User: My target is an EfeO-type cupredoxin-like domain-containing protein from the Terrabacteria group, possibly just one domain of it. My binder is a nanobody.

Target sequence: MTVTEHEWAIQLPSEIPSGAVTFSVKNDGAVEHNFVIQETEQRLDGIQPGQTKTLQATLQPGTYNIVCDIPGHSEAGMKATVTVK

Starting nanobody: EVQLVESGGGLVQAGGSLRLSCAASGSTFDYLIIGWYRQAPGKQRVVVASIFNGGITDYSNSVKGRFTISRDNAKNTVYLQMNSLKPEDTAVYYCWLLSPAKEQYWGQGTQVTVSS

Where is the site?

Model: It spans the target's loops around Trp8, Val31, Pro49 and Pro71, and a helical stretch holding His73, Glu75 and Ala76. All structures and binding outcomes here are computed, not measured. Numbering is sequential along each chain, not by an antibody scheme. Replaced residues are always the binder's, and the partners they touch are the target's.

User: CDR2's Phe52 rests against Trp8, Gly72 and His73, while CDR3's Lys102 grazes Glu75. How does Phe52 to Trp with Lys102 to Leu compare with the start?

Model: It probably underperforms by far. No reliable pose emerges, so neither replacement can be singled out.

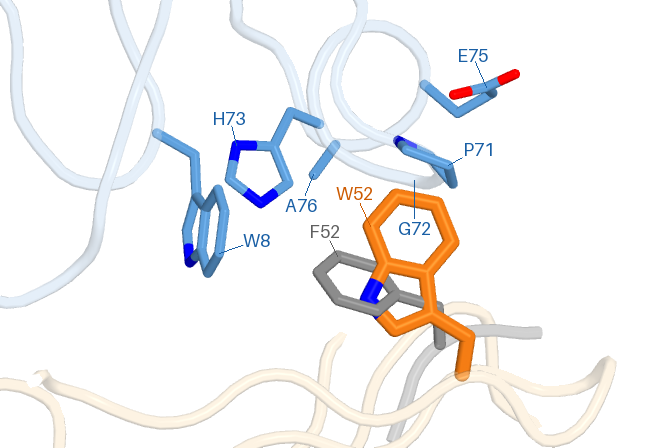
Phe52 to Trp overlaid on the starting pose near Trp8, Gly72 and His73, with the old side chain gray, the new orange and target residues blue. These views use one predicted model apiece and draw its polar contacts as dashes; the text goes by what most predictions agree on, which may be fewer bonds.

User: CDR2's Ser50 brushes Trp8. Is binding diminished by Ser50 to Met with Phe52 to Asn?

Model: Yes, sharply in the prediction, with no dependable pose. Small, polar Asn may cover this patch poorly, though Met could also crowd Trp8.

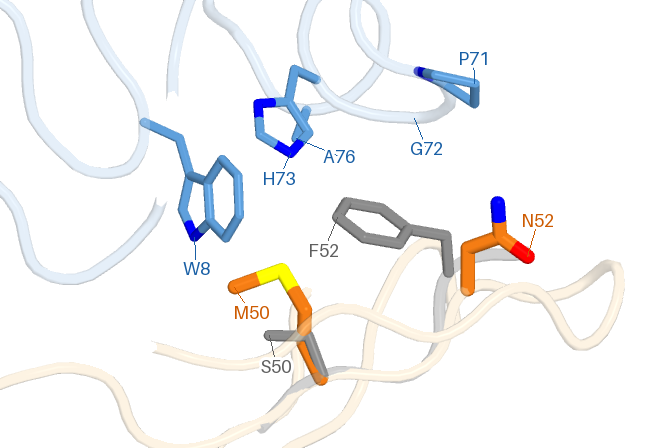
Ser50 to Met and Phe52 to Asn overlaid on the starting pose, near Trp8 and His73.

User: CDR1's Ile33 contacts Trp8 and Ala76; CDR2's Gly54 has no steady partner. Suppose we introduce Ile33 to Phe and Gly54 to Asp?

Model: Binding would probably weaken greatly. The placement is uncertain, leaving added bulk, added charge and lost glycine flexibility as possible causes.

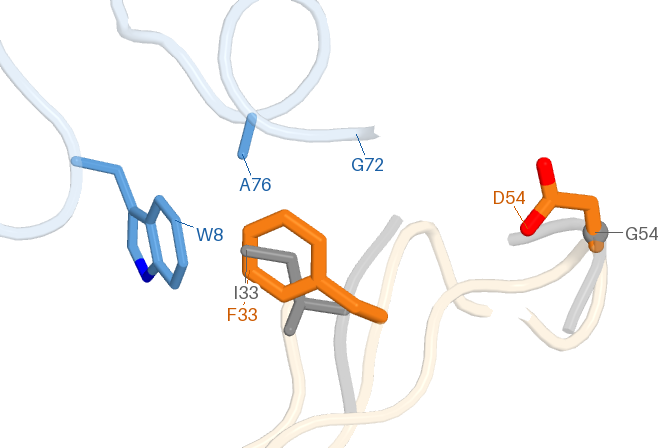
Ile33 to Phe and Gly54 to Asp overlaid on the starting pose, near Trp8 and Ala76.

User: CDR2's Tyr59 skims Val31, and CDR3's Trp96 leans on Trp8. True or false: Phe52 to Tyr, Tyr59 to Asn and Trp96 to Tyr together beat the start.

Model: False, predicted binding is far weaker. Without a trustworthy pose, disturbed aromatic packing around Trp8 is only a guess.

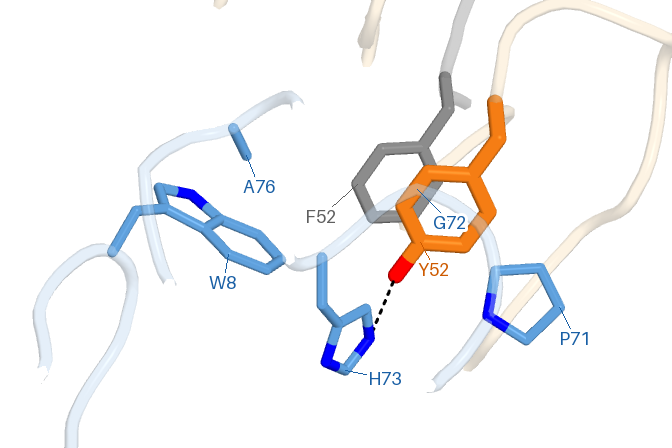
Phe52 to Tyr, near Trp8, Gly72 and His73.

User: CDR1's Leu32 lightly touches Glu75. Evaluate Leu32 to Gln, Ser50 to Glu and Phe52 to Leu.

Model: The variant probably underperforms badly, again without a settled pose. Burying a charge beside Trp8 could be costly, as could losing the ring at 52.

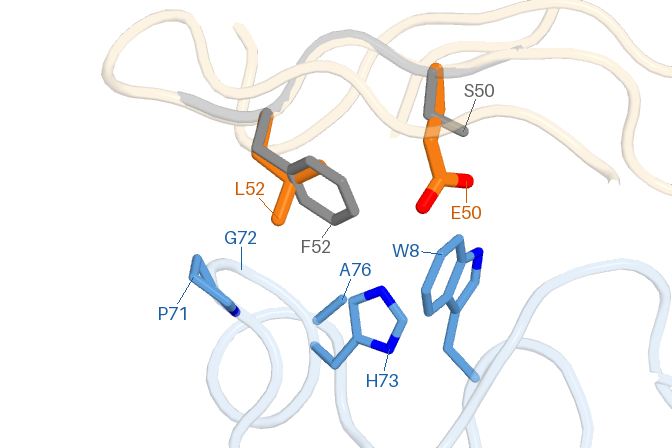
Ser50 to Glu and Phe52 to Leu overlaid on the starting pose, near Trp8 and His73.

User: CDR3's Leu98 just reaches Ala76. Do Phe52 to Ile and Leu98 to Trp diminish binding?

Model: Yes, predicted binding falls steeply, and no convincing complex forms. Branched Ile may substitute poorly for a flat ring, or Trp may not fit. The start remains the working design.

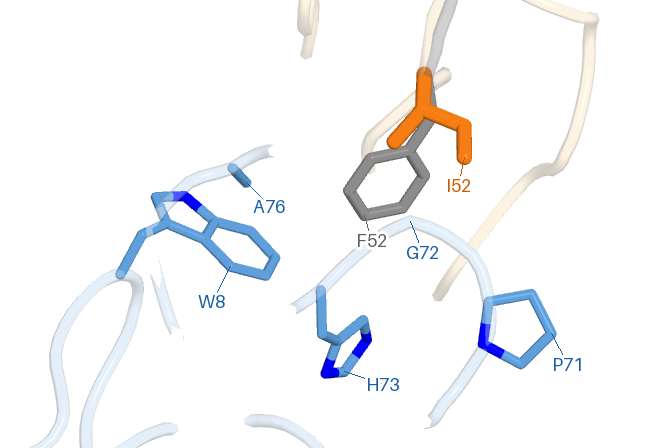
Phe52 to Ile overlaid on the starting pose, near Trp8, Gly72 and His73.

User: Ser50 and Lys102 only graze Trp8 and Glu75, respectively, and CDR3's Gln104 has no steady contact. What would Ser50 to Val, Lys102 to Leu and Gln104 to Glu do?

Model: Binding would likely improve, making this the working design. Val50 packs against Trp8, Leu102 brushes Glu75 and Ala76, and Glu104 stays clear, while the binder's Phe52 loses His73. A compact nonpolar group against Trp8's ring is a plausible reason, though nothing isolates it.

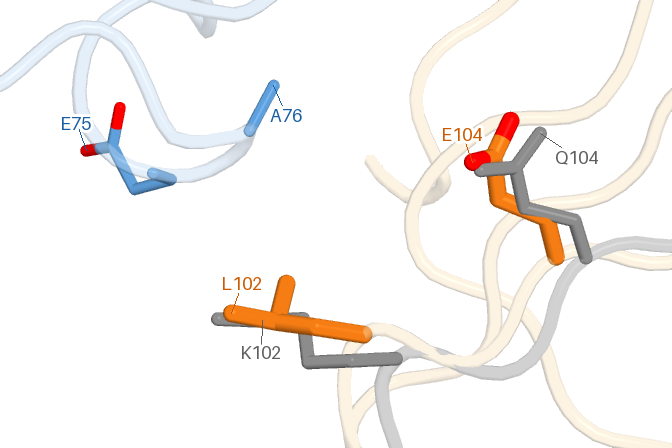
Lys102 to Leu and Gln104 to Glu, with Glu75 and Ala76.

User: Leu98 now sits against Ala76, which Leu102 grazes. True or false: Leu98 to Ile with Leu102 to Gly beats the working design.

Model: False, the two are predicted to tie, so neither is kept. Both positions lose contact. Elsewhere, the binder's Phe52 regains His73, Ile33 loses Trp8 and Asp58 loses Val31. These CDR3 contacts seem dispensable.

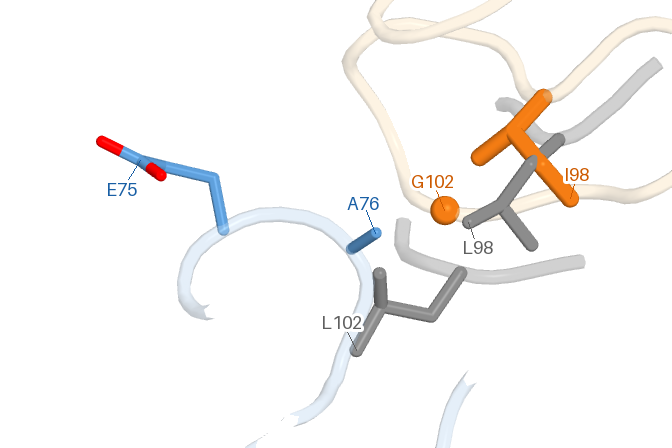
Leu98 to Ile and Leu102 to Gly, with Glu75 and Ala76.

User: Ile33 touches Trp8 and Ala76; CDR2's Asp58 meets Val31 and hydrogen-bonds to His73. Evaluate Ile33 to Leu with Asp58 to Leu.

Model: It probably falls far below the working design. Leu33 keeps only Trp8, Leu58 merely rests on His73, and the binder's Phe52 leaves Trp8. Leu cannot replace the hydrogen bond, which may account for part of the drop.

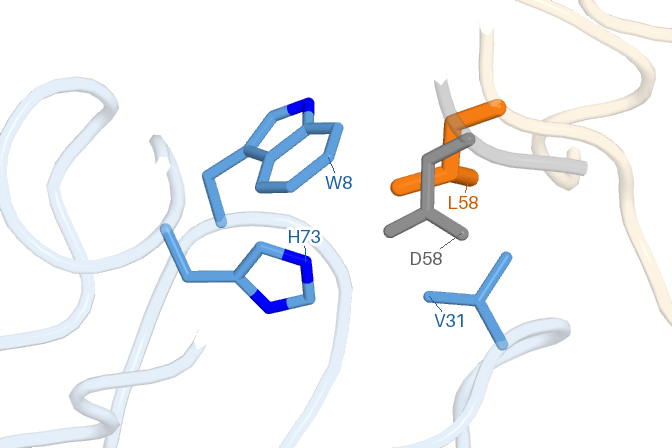
Asp58 to Leu, with Trp8, Val31 and His73.

User: Val50 presses on Trp8, and Tyr59 skims Val31. Is binding diminished by Val50 to Ser with Tyr59 to Phe?

Model: Yes, it is predicted to weaken. Ser50 hardly reaches Trp8, while Phe59 skims Val31 as Tyr did. That points toward the lost Val packing, without proving it.

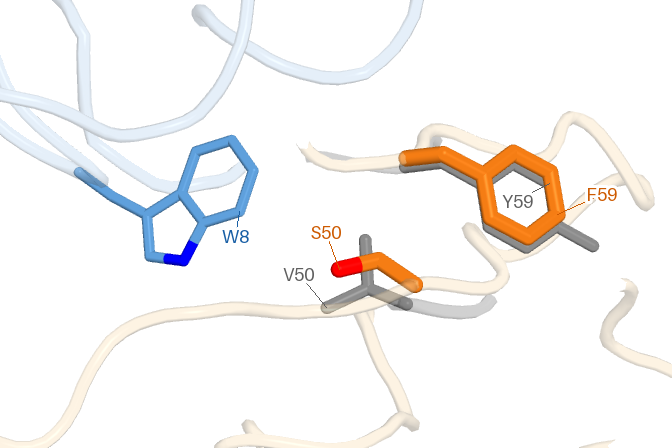
Val50 to Ser and Tyr59 to Phe, with Trp8.

User: CDR2's Ile56 lies against Pro71, and Leu102 grazes the helix. Suppose we make Ile56 to Leu and Leu102 to Ser?

Model: Probably little change, and the working design stands. Leu56 keeps Pro71, suggesting either nonpolar shape suits that ring. Ser102 loses contact at no evident cost.

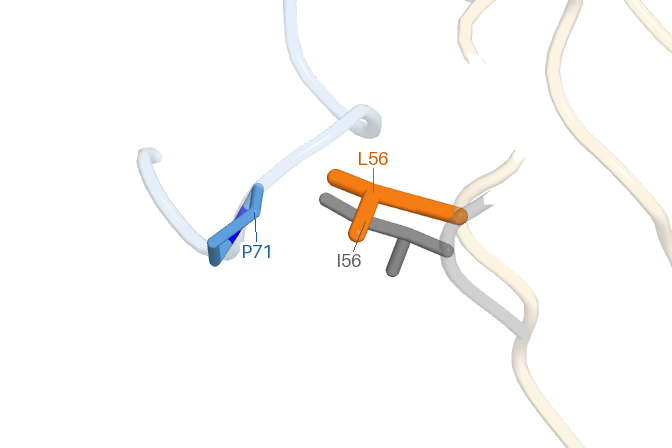
Ile56 to Leu, with Pro71.

User: Back to Asp58, beside Val31 and His73. True or false: Asp58 to Asn with Leu102 to Phe wins.

Model: False, the prediction is about level, so neither is adopted. Asn58 loses Val31 but still hydrogen-bonds to His73, so a charge seems unnecessary here. Phe102 only skims Glu75, Ala76 and Gly77.

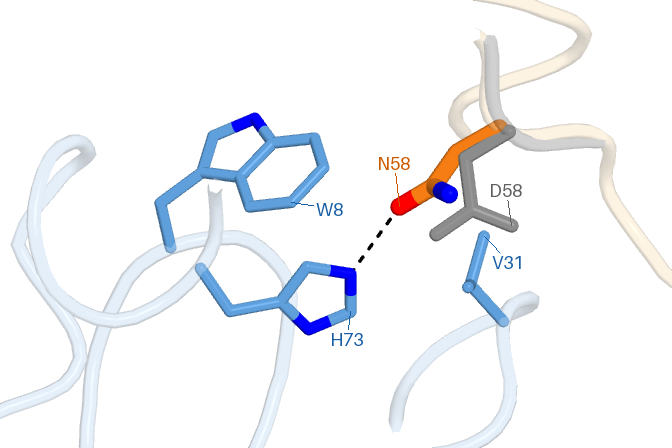
Asp58 to Asn, with Trp8, Val31 and His73.

User: Evaluate Asp58 to Asn paired with Tyr59 to Val, where Tyr grazes Val31.

Model: It probably outperforms the working design, and takes its place. Asn58 keeps the His73 bond, Val59 still only grazes Val31, and the binder's Ser60 loses Ala30. The previous tie hints that Val59 helps, but the contacts don't explain the gain.

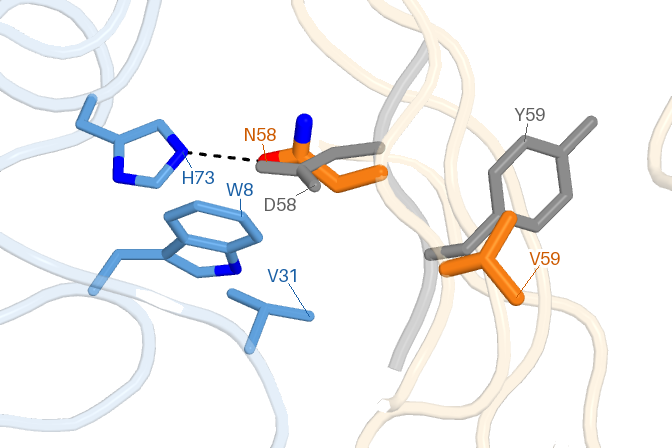
Asp58 to Asn and Tyr59 to Val, with Trp8, Val31 and His73.

User: Phe52 contacts Trp8, Gly72 and His73 here, and Asn58 bonds to His73. Do Phe52 to Trp and Asn58 to Asp diminish binding?

Model: Yes, in the prediction. Yet Trp52 keeps those partners and adds a hydrogen bond to Gly72's backbone, while Asp58 holds His73 and regains Val31. The contacts leave the decline unexplained.

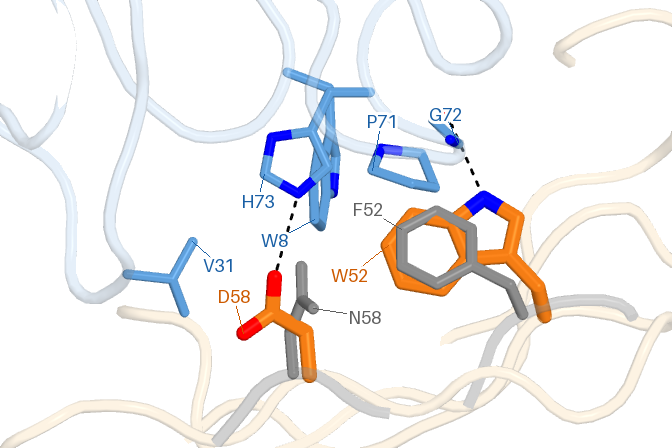
Phe52 to Trp and Asn58 to Asp, with Val31, Gly72 and His73.

User: Ile33 now touches only Trp8. What if Ile33 to Pro accompanies Phe52 to Trp?

Model: Probably little change in binding, so neither is carried forward. Pro33 loses contact, while Trp52 covers Trp8, Gly72, His73 and Ala76. The larger ring may compensate for its smaller neighbour.

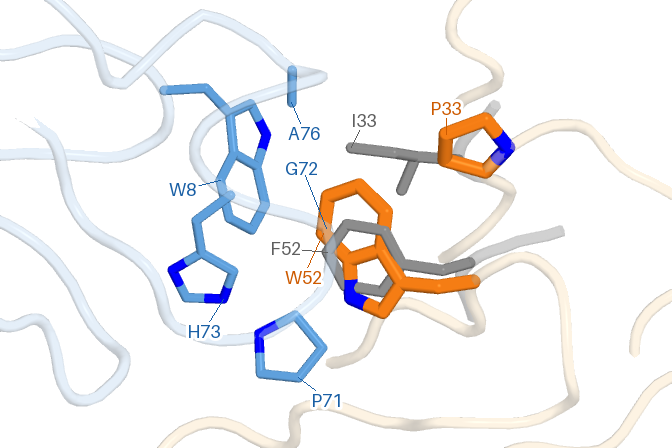
Ile33 to Pro and Phe52 to Trp, with Trp8, Gly72, His73 and Ala76.

User: Val50 packs against Trp8, Val59 grazes Val31, and Leu102 grazes the helix. True or false: Val50 to Ser, Val59 to Tyr and Leu102 to Lys improve on the working design.

Model: False, modelled binding is much weaker, with no credible pose. These reversions matter as a group. Since position 102 tolerates varied side chains, the valines seem the likelier losses.

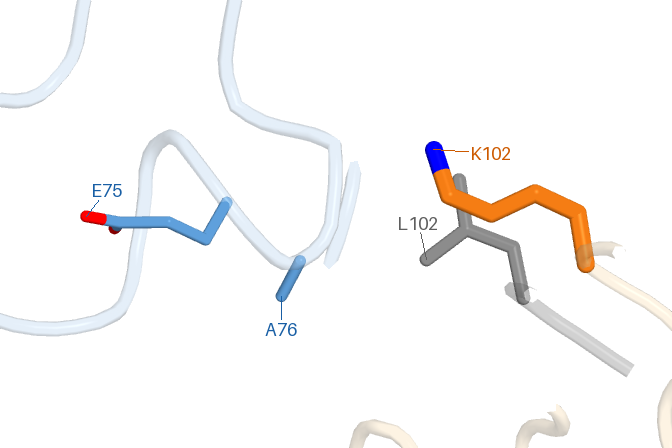
Leu102 to Lys, with Glu75 and Ala76.

User: With Ile33 on Trp8 and Asn58 bonded to His73, evaluate Ile33 to Phe plus Asn58 to Asp.

Model: It probably outperforms the working design, and replaces it. Phe33 spans Trp8, Gly72 and Ala76, Asp58 keeps His73 and regains Val31, and the binder's Phe52 trades Trp8 for Pro71. The ring plausibly fills the space between loop and helix. Its earlier poor showing may reflect the accompanying Asp54 or the different background.

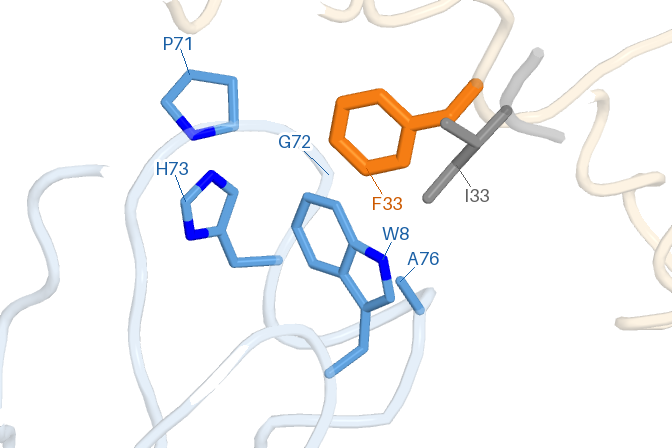
Ile33 to Phe, with Trp8, Gly72 and Ala76.

User: Phe33 bridges loop and helix, and Phe52 lies on Pro71 and Gly72. Is binding diminished by Phe33 to Trp with Phe52 to Ile?

Model: Yes, a large drop is predicted. Trp33 contacts Trp8, Gly72 and His73 and hydrogen-bonds to Gly72's backbone, but leaves Ala76, as does the binder's Leu32. Ile52 has no steady partner. The new bond apparently cannot offset the lost packing.

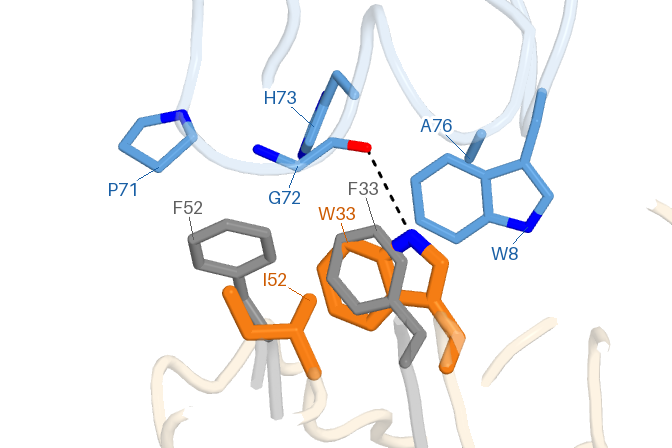
Phe33 to Trp and Phe52 to Ile, with Trp8, Pro71, Gly72 and Ala76.

User: Take Phe33 again, along with Asp58, which meets Val31 and His73. Suppose we introduce Phe33 to Tyr and Asp58 to Ser?

Model: Binding would probably weaken greatly. Tyr33 keeps Phe's partners, and Ser58 still bonds to His73. Ser loses Val31, but so does the tolerated Asn, so contacts alone don't explain this. A poorly accommodated hydroxyl at 33 is one possibility.

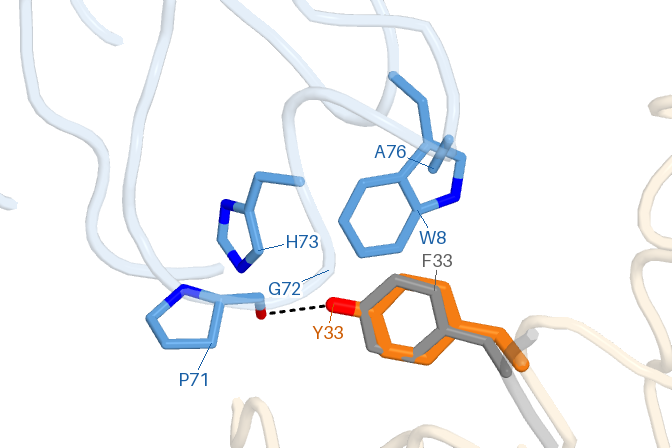
Phe33 to Tyr, with Trp8, Gly72 and Ala76.

User: Which design is best overall?

Model: The working design from the step pairing Phe33 with Asp58. It has a confidently modelled interface and far better predicted binding than the start. It carries Ile33 to Phe, Ser50 to Val, Tyr59 to Val, Lys102 to Leu and Gln104 to Glu.

Final nanobody: EVQLVESGGGLVQAGGSLRLSCAASGSTFDYLFIGWYRQAPGKQRVVVAVIFNGGITDVSNSVKGRFTISRDNAKNTVYLQMNSLKPEDTAVYYCWLLSPALEEYWGQGTQVTVSS

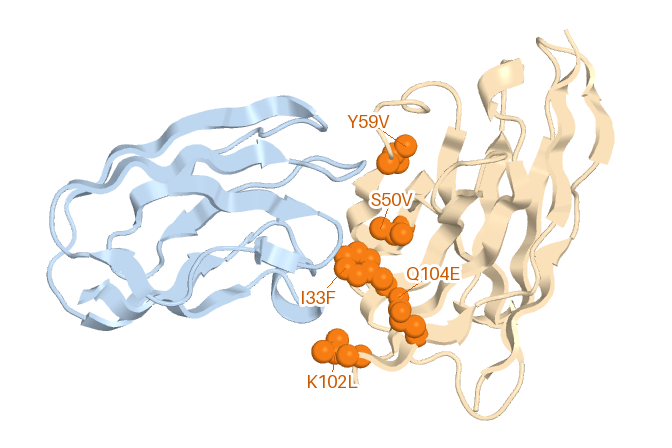
The final complex, with the target pale blue, the binder pale orange and side chains differing from the start as orange spheres.

User: What does this target want from a binder?

Model: The predictions favor nonpolar packing around the target's Trp8, from the binder's Phe33, Val50 and Trp96, with a hydrogen bond from framework Tyr37. They favor Phe at 52 against Pro71 and Gly72, Ile or Leu at 56 against Pro71, and Asp or Asn at 58 bonding to His73. Val at 59 accompanies a gain for unclear reasons, and 102 is permissive.

The binder's Leu32 and Leu98 cover Ala76. Its framework Val47 meets Glu7, and Asn61 hydrogen-bonds to Gln48 and the Ala30 backbone, though neither framework position is varied.

As these replacements come in combinations, the cautions are tentative. The predictions disfavor nonaromatic residues at 52, Ser, Met or Glu at 50, Leu or Ser at 58, and rings larger than Phe at 33.